Scientist: The target is the thioredoxin-like protein YusE from Sporolactobacillaceae: MKDLSVEAYETMSEDGVVGLFFKTPFCGTCQLAEQLLNLTFQALDGKGTPTYMCRAGEWEEYLSEWRIESVPCLIFVKDGQVLEKLYAFESVTKLYQLYQHYQ
The starting binder is a nanobody: QVQLQESGGGLVQSGGSLRLSCAASRNDIIFKAMGWYRQAPGNQRELVASISDEGNTFYVDSVKGRFTISRDIAENTVYLQMNSLNPEDTAVYYCKGILREGGERYTYWGKGTQVTVSS

Folding the sequences together gives this model.
Amino acid sequence: MKDLSVEAYETMSEDGVVGLFFKTPFCGTCQLAEQLLNLTFQALDGKGTPTYMCRAGEWEEYLSEWRIESVPCLIFVKDGQVLEKLYAFESVTKLYQLYQHYQ
Amino acid sequence: QVQLQESGGGLVQSGGSLRLSCAASRNDIIFKAMGWYRQAPGNQRELVASISDEGNTFYVDSVKGRFTISRDIAENTVYLQMNSLNPEDTAVYYCKGILREGGERYTYWGKGTQVTVSS
């Protein structure tokens, strides 16, 4: 999962949905969520919505704008609008179904 | 230019409380977001809490229920009330402000204030 800076996001020329995964460096639940996401991406075999890792400490403005209340958090965004917001990373199966919905 | 200055750090016993303040040198600007960060020796600086110009807050799990971020827009000051402190909270605490002006994004950091929690 590639790291995305706020500057890179703001200059990104994307016309589709992107996934943004928010984490902090000292977060055990973020590590577990990231592992589940990586397994999900392997299962999607490159067919899933592009998803980026966002270091929450660099995204304070967007944490507030998008009302992100905790990490880990996965959002799906199109044209600056949050389409979905996920805090519970329950299983690869549920994550796979979520990614299929936003293809 | 704007400068951020933290105050309120010090030495406190475990279970104690401290209130940090961060004042901007100007009152004629509004930060889009302000935040508190901390850095213990040998560690990366980490986000603790943030607050927007609309009052929306974010807290890392390790401080939820113990720390409260707030701001006074008129005094251009952000606060961090820290309760139930433990030695793991020992760090230099930094204030950060994000300003949007003319389509540009500016980041300002304070110089930091030491918080030491003894067992």
How does it sit?

Colleague: All structures and outcomes here are computed, not measured. Numbering runs sequentially along each chain, with no antibody scheme. The binder covers an acidic helical patch and a neighbouring loop. Its K96, R100 and R105 form salt bridges around target E60 and E61, while its Y37 hydrogen-bonds to target G57 and E60. In CDR2, binder F58 rests against target L63 and the loop from E69 to V71. This design is our initial reference.

Scientist: What happens to binding in the E54N, T57I mutant?

Colleague: It likely stays put, and the reference stands. Neither CDR2 position holds a steady target contact before or after, which may be why losing a charge and a hydroxyl matters so little.

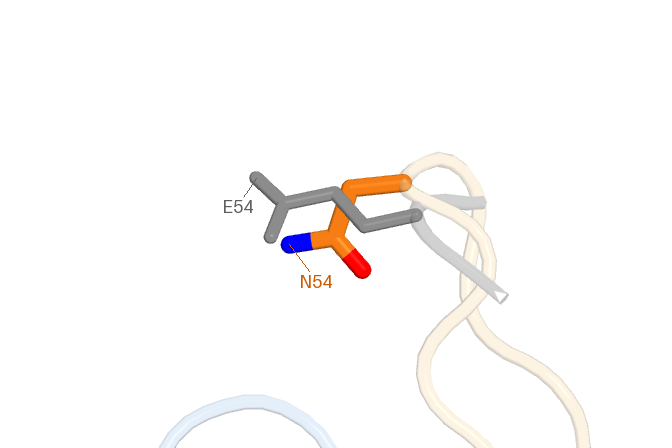
E54N, with no target residue near enough to draw; close-ups show old side chains in gray, new ones in orange and target residues in blue. The close-ups each come from a single predicted structure, whose polar contacts are dashed; some don't hold up in repeat predictions, and the text doesn't count them.

Scientist: Could E54N with R105K cost the binder some of its grip?

Colleague: Yes, the predicted grip loosens sharply, and no reliable pose emerges. In CDR3, R105 bridges target E60 and E61, bonds to the E58 backbone and touches V6. Lysine keeps the charge but lacks arginine's broad hydrogen-bonding head, which this particular design may need.

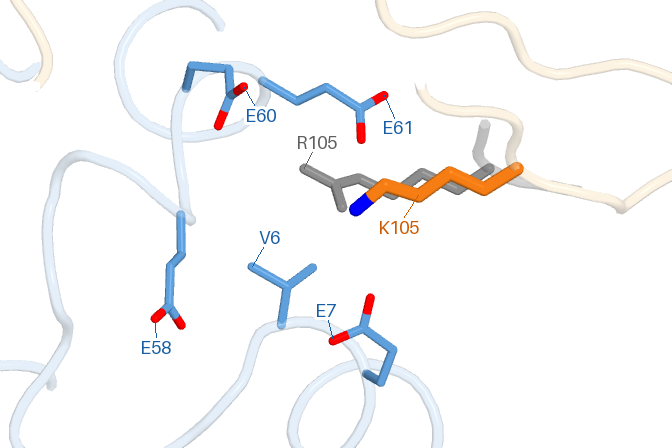
R105K beside target V6, E7, E58, E60 and E61.

Scientist: Would E54N with F58L make a stronger or a weaker candidate?

Colleague: Weaker, it seems, with an uncertain placement. E54N looked harmless alongside T57I, so suspicion falls on the smaller leucine, which in this setting may not replace the ring's contact with target L63 and E69 to V71.

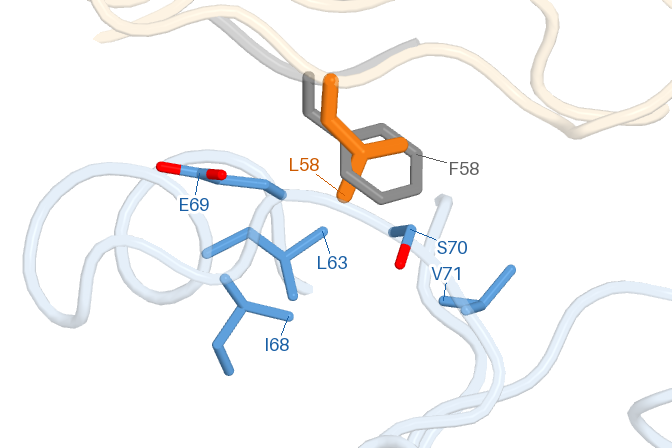
F58L with target L63 and I68 to V71.

Scientist: What happens if we go with T57I and F58L?

Colleague: Predicted binding gets weaker, again without a dependable pose. Binder T57 has no lasting contact to lose, so the shared F58L is the likelier cause. The starting design remains the reference.

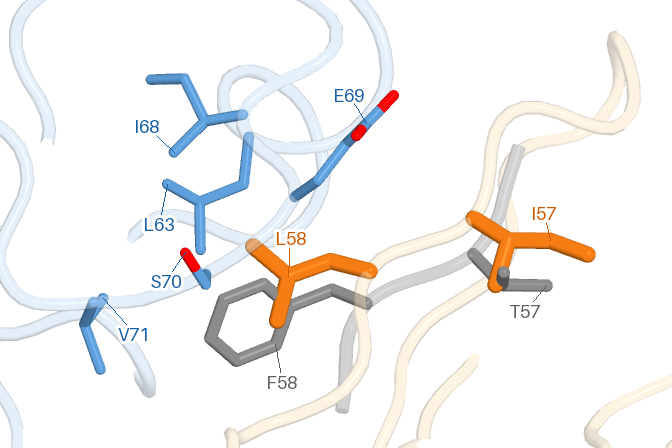
F58L and T57I near target L63 and I68 to V71.

Scientist: Does the Y59I, R105I mutant lose affinity?

Colleague: Yes, a great deal of predicted affinity is lost, and the pose is unresolved. Binder Y59 only grazes target E69, whereas isoleucine at 105 cannot form arginine's salt bridges. That probably matters more, though the substitutions aren't separated.

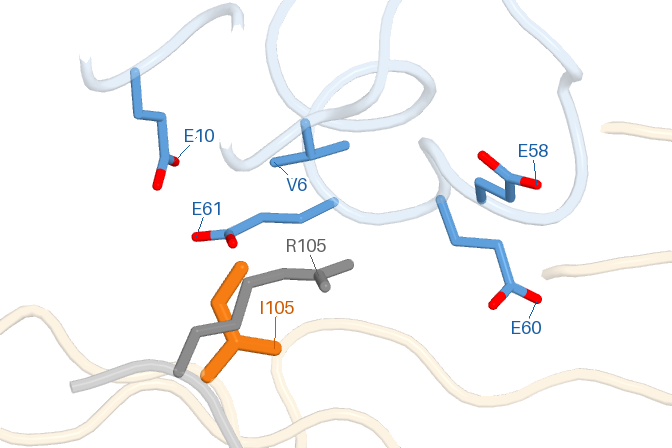
R105I among target V6, E10, E58, E60 and E61.

Scientist: Is S50D, S52H and K96G together favourable or unfavourable?

Colleague: Strongly unfavourable in the prediction, with no trustworthy pose. Glycine removes K96's salt bridge to target E60 and its bond to the G57 backbone. Aspartate would put a negative charge where S50 meets that same glutamate, and histidine adds bulk near target S64. Any of these could hurt.

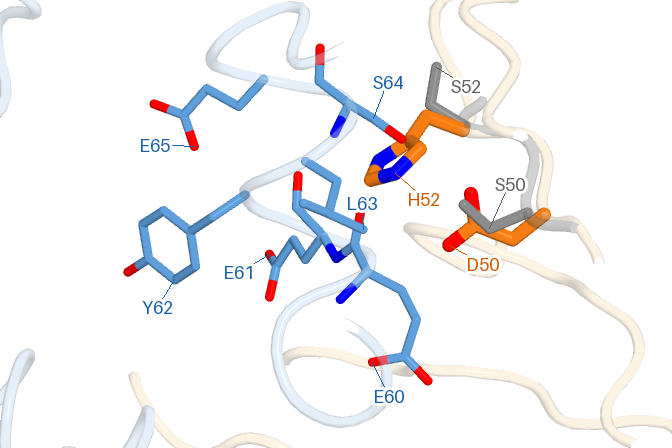
S52H and S50D, overlaid on the earlier pose, beside target E60 to E65.

Scientist: What happens to binding with S52G and F58L?

Colleague: It likely goes up substantially, and this mutant becomes the reference. Position 52 still just brushes target S64. Leucine keeps contact with target L63, E69 and S70, trading V71 for I68, and binder Y59 gains a backbone-to-backbone hydrogen bond with target E69. Since F58L fared poorly with other partners, glycine may let CDR2 settle against the loop, but S52G isn't tested alone.

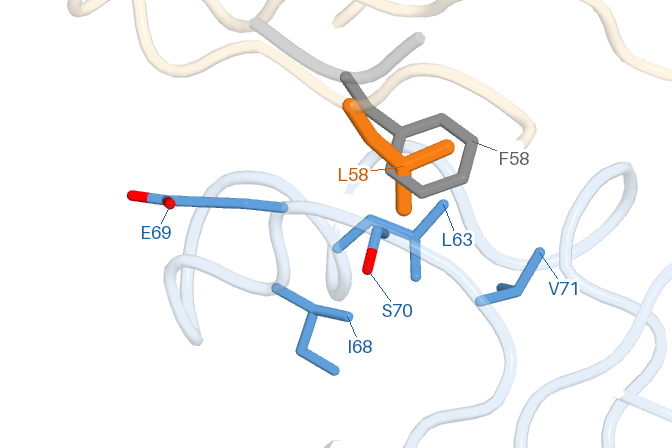
F58L against target L63 and I68 to V71.

Scientist: Could adding E54N and I98L cost some grip?

Colleague: No, the modelled grip tightens, and both carry forward. In the reference, binder E54 now has a salt bridge to target R67; asparagine exchanges it for a hydrogen bond to target S64. In CDR3, L98 sits against target E61, which isoleucine hardly reached. Either could outweigh the loss of binder R105's bridge to target E60.

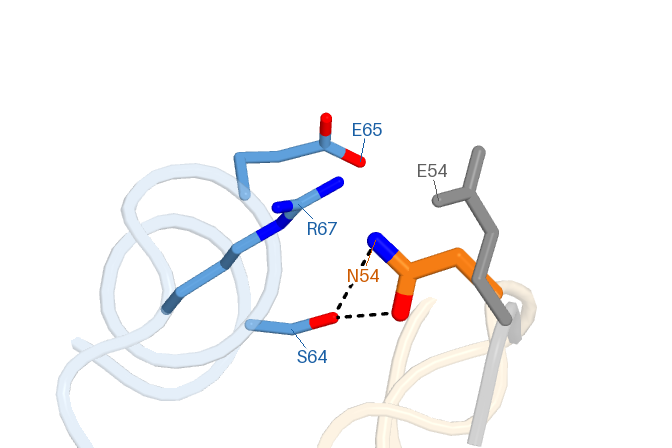
E54N beside target S64, E65 and R67.

Scientist: Would G52H with K96H be a stronger or a weaker candidate?

Colleague: Much weaker, it seems, with no settled pose. Histidine is shorter than lysine and mostly uncharged, so it is a poor partner for target E60. At 52, its ring could crowd the space near target S64.

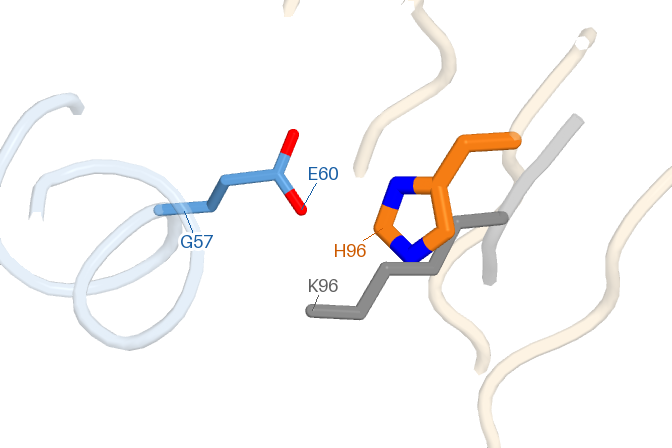
K96H with target G57 and E60.

Scientist: What happens if we go with A33V, E101L and R105K?

Colleague: Predicted binding improves, making this the reference. V33 in CDR1 touches target E60 as alanine did, and position 101 stays clear of the target. K105 gives up arginine's contacts with target V6, E7 and E58 and merely skims E61. Binder R100 also loses its bridge to target E10, but binder N54 and N56 gain hydrogen bonds with target R67 and I68. Perhaps a better-seated CDR2 makes R105 dispensable, or removing E101's charge suits the acidic surface. No single substitution can take the credit.

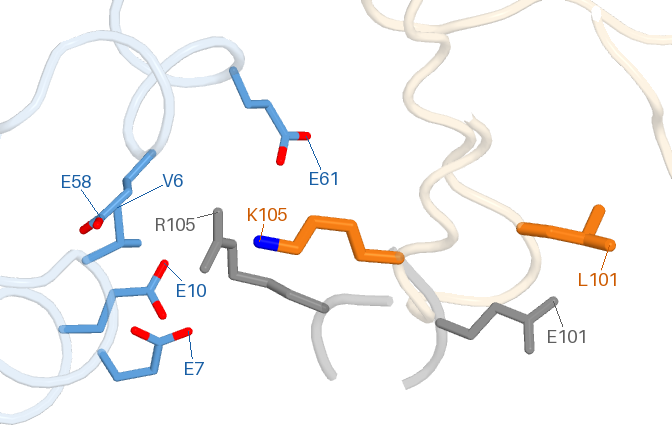
R105K and E101L near target V6, E7, E10, E58 and E61.

Scientist: Does the N54L, N56A, L98Y mutant lose affinity?

Colleague: Yes, predicted affinity falls steeply. L54 loses asparagine's hydrogen bonds to target S64 and R67, and A56 loses the bond to the target I68 backbone. Y98 gains one to target E61, but binder Y37 lets go of the target G57 backbone. The polar CDR2 contacts appear to be worth more than the tyrosine adds.

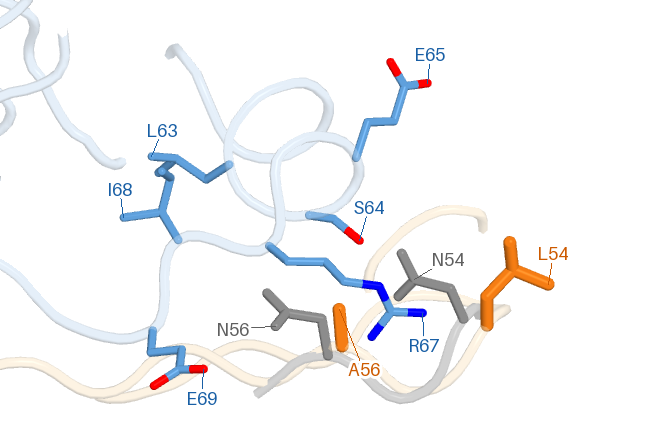
N56A and N54L along target L63 to E65 and R67 to E69.

Scientist: Is V33Q with K96D favourable or unfavourable?

Colleague: Very unfavourable, by prediction, and no convincing pose remains. Both original side chains meet target E60. Aspartate would turn lysine's attraction into repulsion, while the longer glutamine might not fit valine's place.

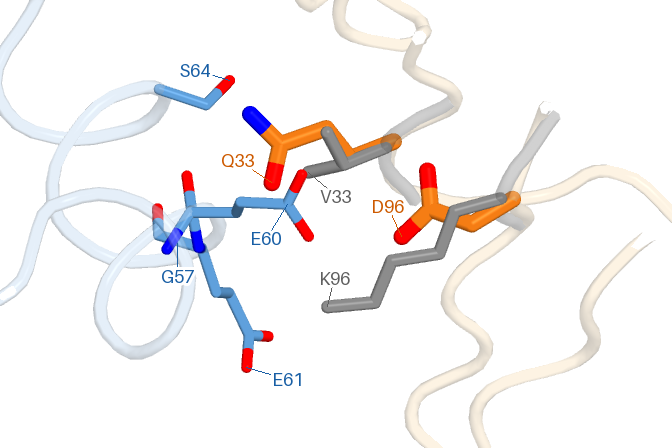
V33Q and K96D, overlaid on the earlier pose, with target G57, E60, E61 and S64.

Scientist: What happens to binding with L58F, Y59I and R100H?

Colleague: It likely goes down. F58 touches more of the target, adding A56 and S70, but I59 loses the backbone pairing with target V71, bonding to S70 instead. H100 reduces the salt bridge with target E61 to a hydrogen bond, though binder K105 picks up a bridge there. Binder N54 also loses backbone bonds, so broader contact at 58 apparently doesn't compensate.

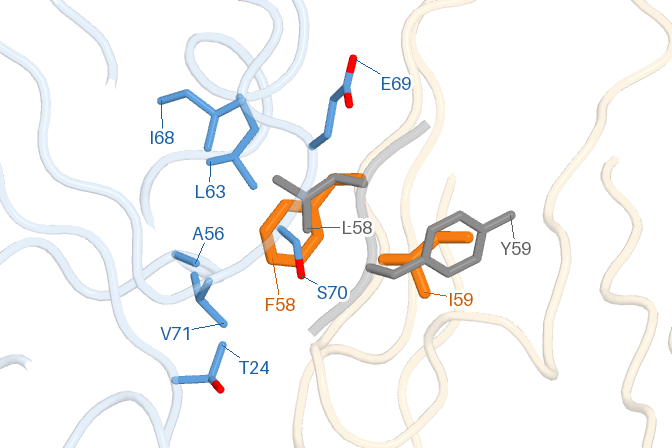
L58F and Y59I with target T24, A56, L63 and I68 to V71.

Scientist: Could K32H, V33Q and N54Q cost some grip?

Colleague: Yes, the computed grip loosens considerably. In CDR1, H32 still touches target E61 but loses lysine's salt bridge to E65. Q33 leaves target E60 to bond with S64. Q54 sheds asparagine's hydrogen bonds and scarcely reaches target R67, suggesting that the same amide on a longer arm is misplaced here.

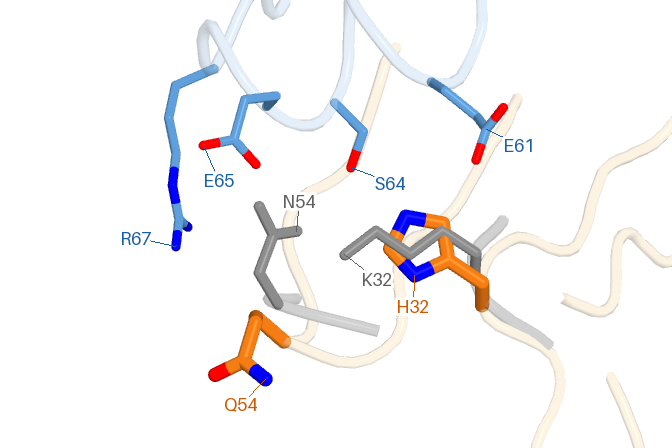
N54Q and K32H beside target E61, S64, E65 and R67.

Scientist: Would K32L with S50N be a stronger or a weaker candidate?

Colleague: Weaker, it seems. Leucine retains the contact with target E61 but cannot bridge to E65. N50 makes only a glancing contact with target E60, and binder Y37 no longer rests against that residue. The missing charge is a plausible cause, as is slight crowding.

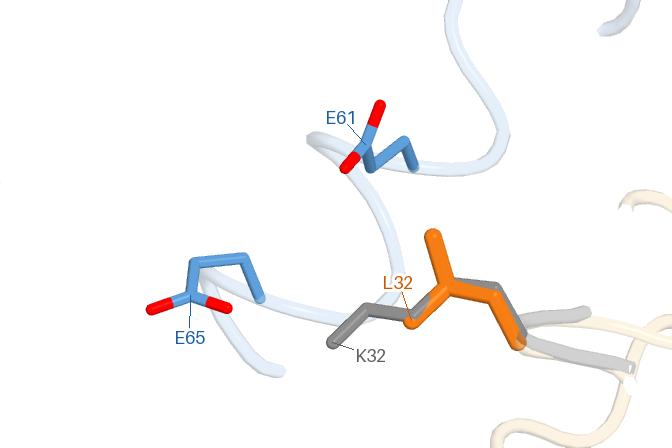
K32L with target E61 and E65.

Scientist: What happens if we go with N54D and L58G?

Colleague: Predicted binding gets far weaker. D54 gains a salt bridge to target R67 but gives up the bonds to S64. Glycine has no side chain to cover target L63 and V71, and only faint contact with I68 and E69 survives. The bridge seems a poor trade for those losses.

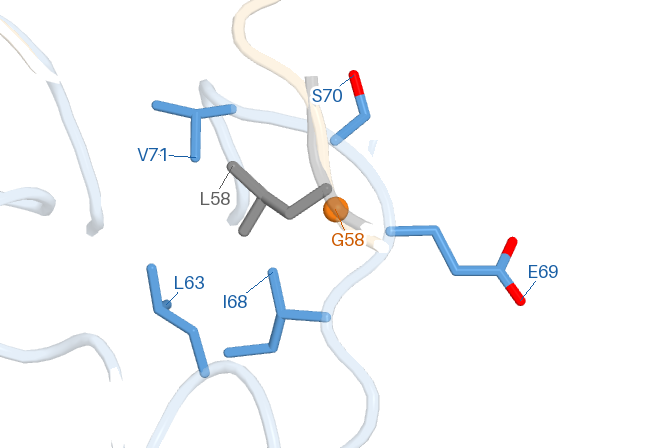
L58G facing target L63 and I68 to V71.

Scientist: Does the R100L, K105Y mutant lose affinity?

Colleague: Yes, the expected loss is large. L100 drops arginine's salt bridge to target E61 and makes no stable contact. Y105 touches and hydrogen-bonds to that glutamate, but binder Y37 loses its bond to target G57. Removing positive charges beside an acidic patch is probably too costly.

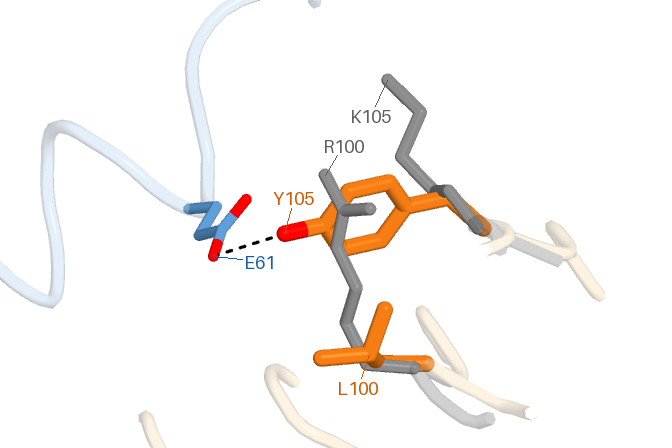
K105Y and R100L around target E61.

Scientist: Which design is best overall?

Colleague: The reference carrying A33V, S52G, E54N, F58L, I98L, E101L and R105K. It is predicted to bind far better than the start, with a confidently modelled interface.
Its sequence is: QVQLQESGGGLVQSGGSLRLSCAASRNDIIFKVMGWYRQAPGNQRELVASIGDNGNTLYVDSVKGRFTISRDIAENTVYLQMNSLNPEDTAVYYCKGLLRLGGEKYTYWGKGTQVTVSS

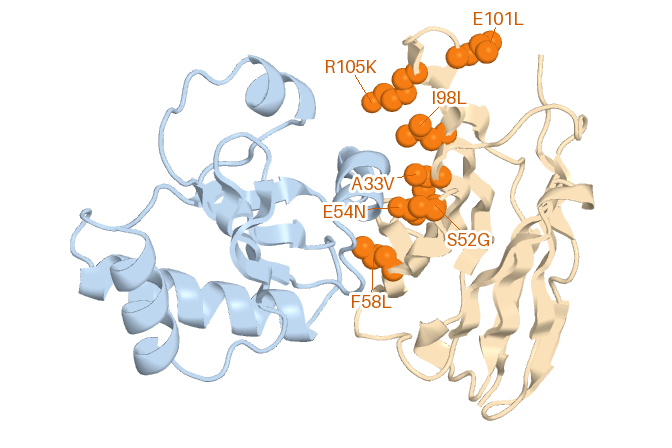
The final complex, with the target pale blue, the binder pale orange and side chains changed from the start as orange spheres.

Scientist: So what does this target want from a binder?

Colleague: The predictions favour positive charges facing its glutamates: binder K96 for target E60, R100 for E61 and K32 for E65. Binder Y37 adds hydrogen bonds to target G57 and E60, with small, nonpolar V33 nearby. Along the target's S64 to V71 stretch, they favour binder asparagines at 54 and 56, backbone pairing through Y59, and a hydrophobic side chain at 58, with leucine doing well once 52 is glycine.

They disfavour removing or reversing those charges, adding bulk at 52, replacing the asparagines in that network or emptying position 58. These lessons come from combined substitutions, and context matters: F58L and R105K each appear in both losing and winning mutants.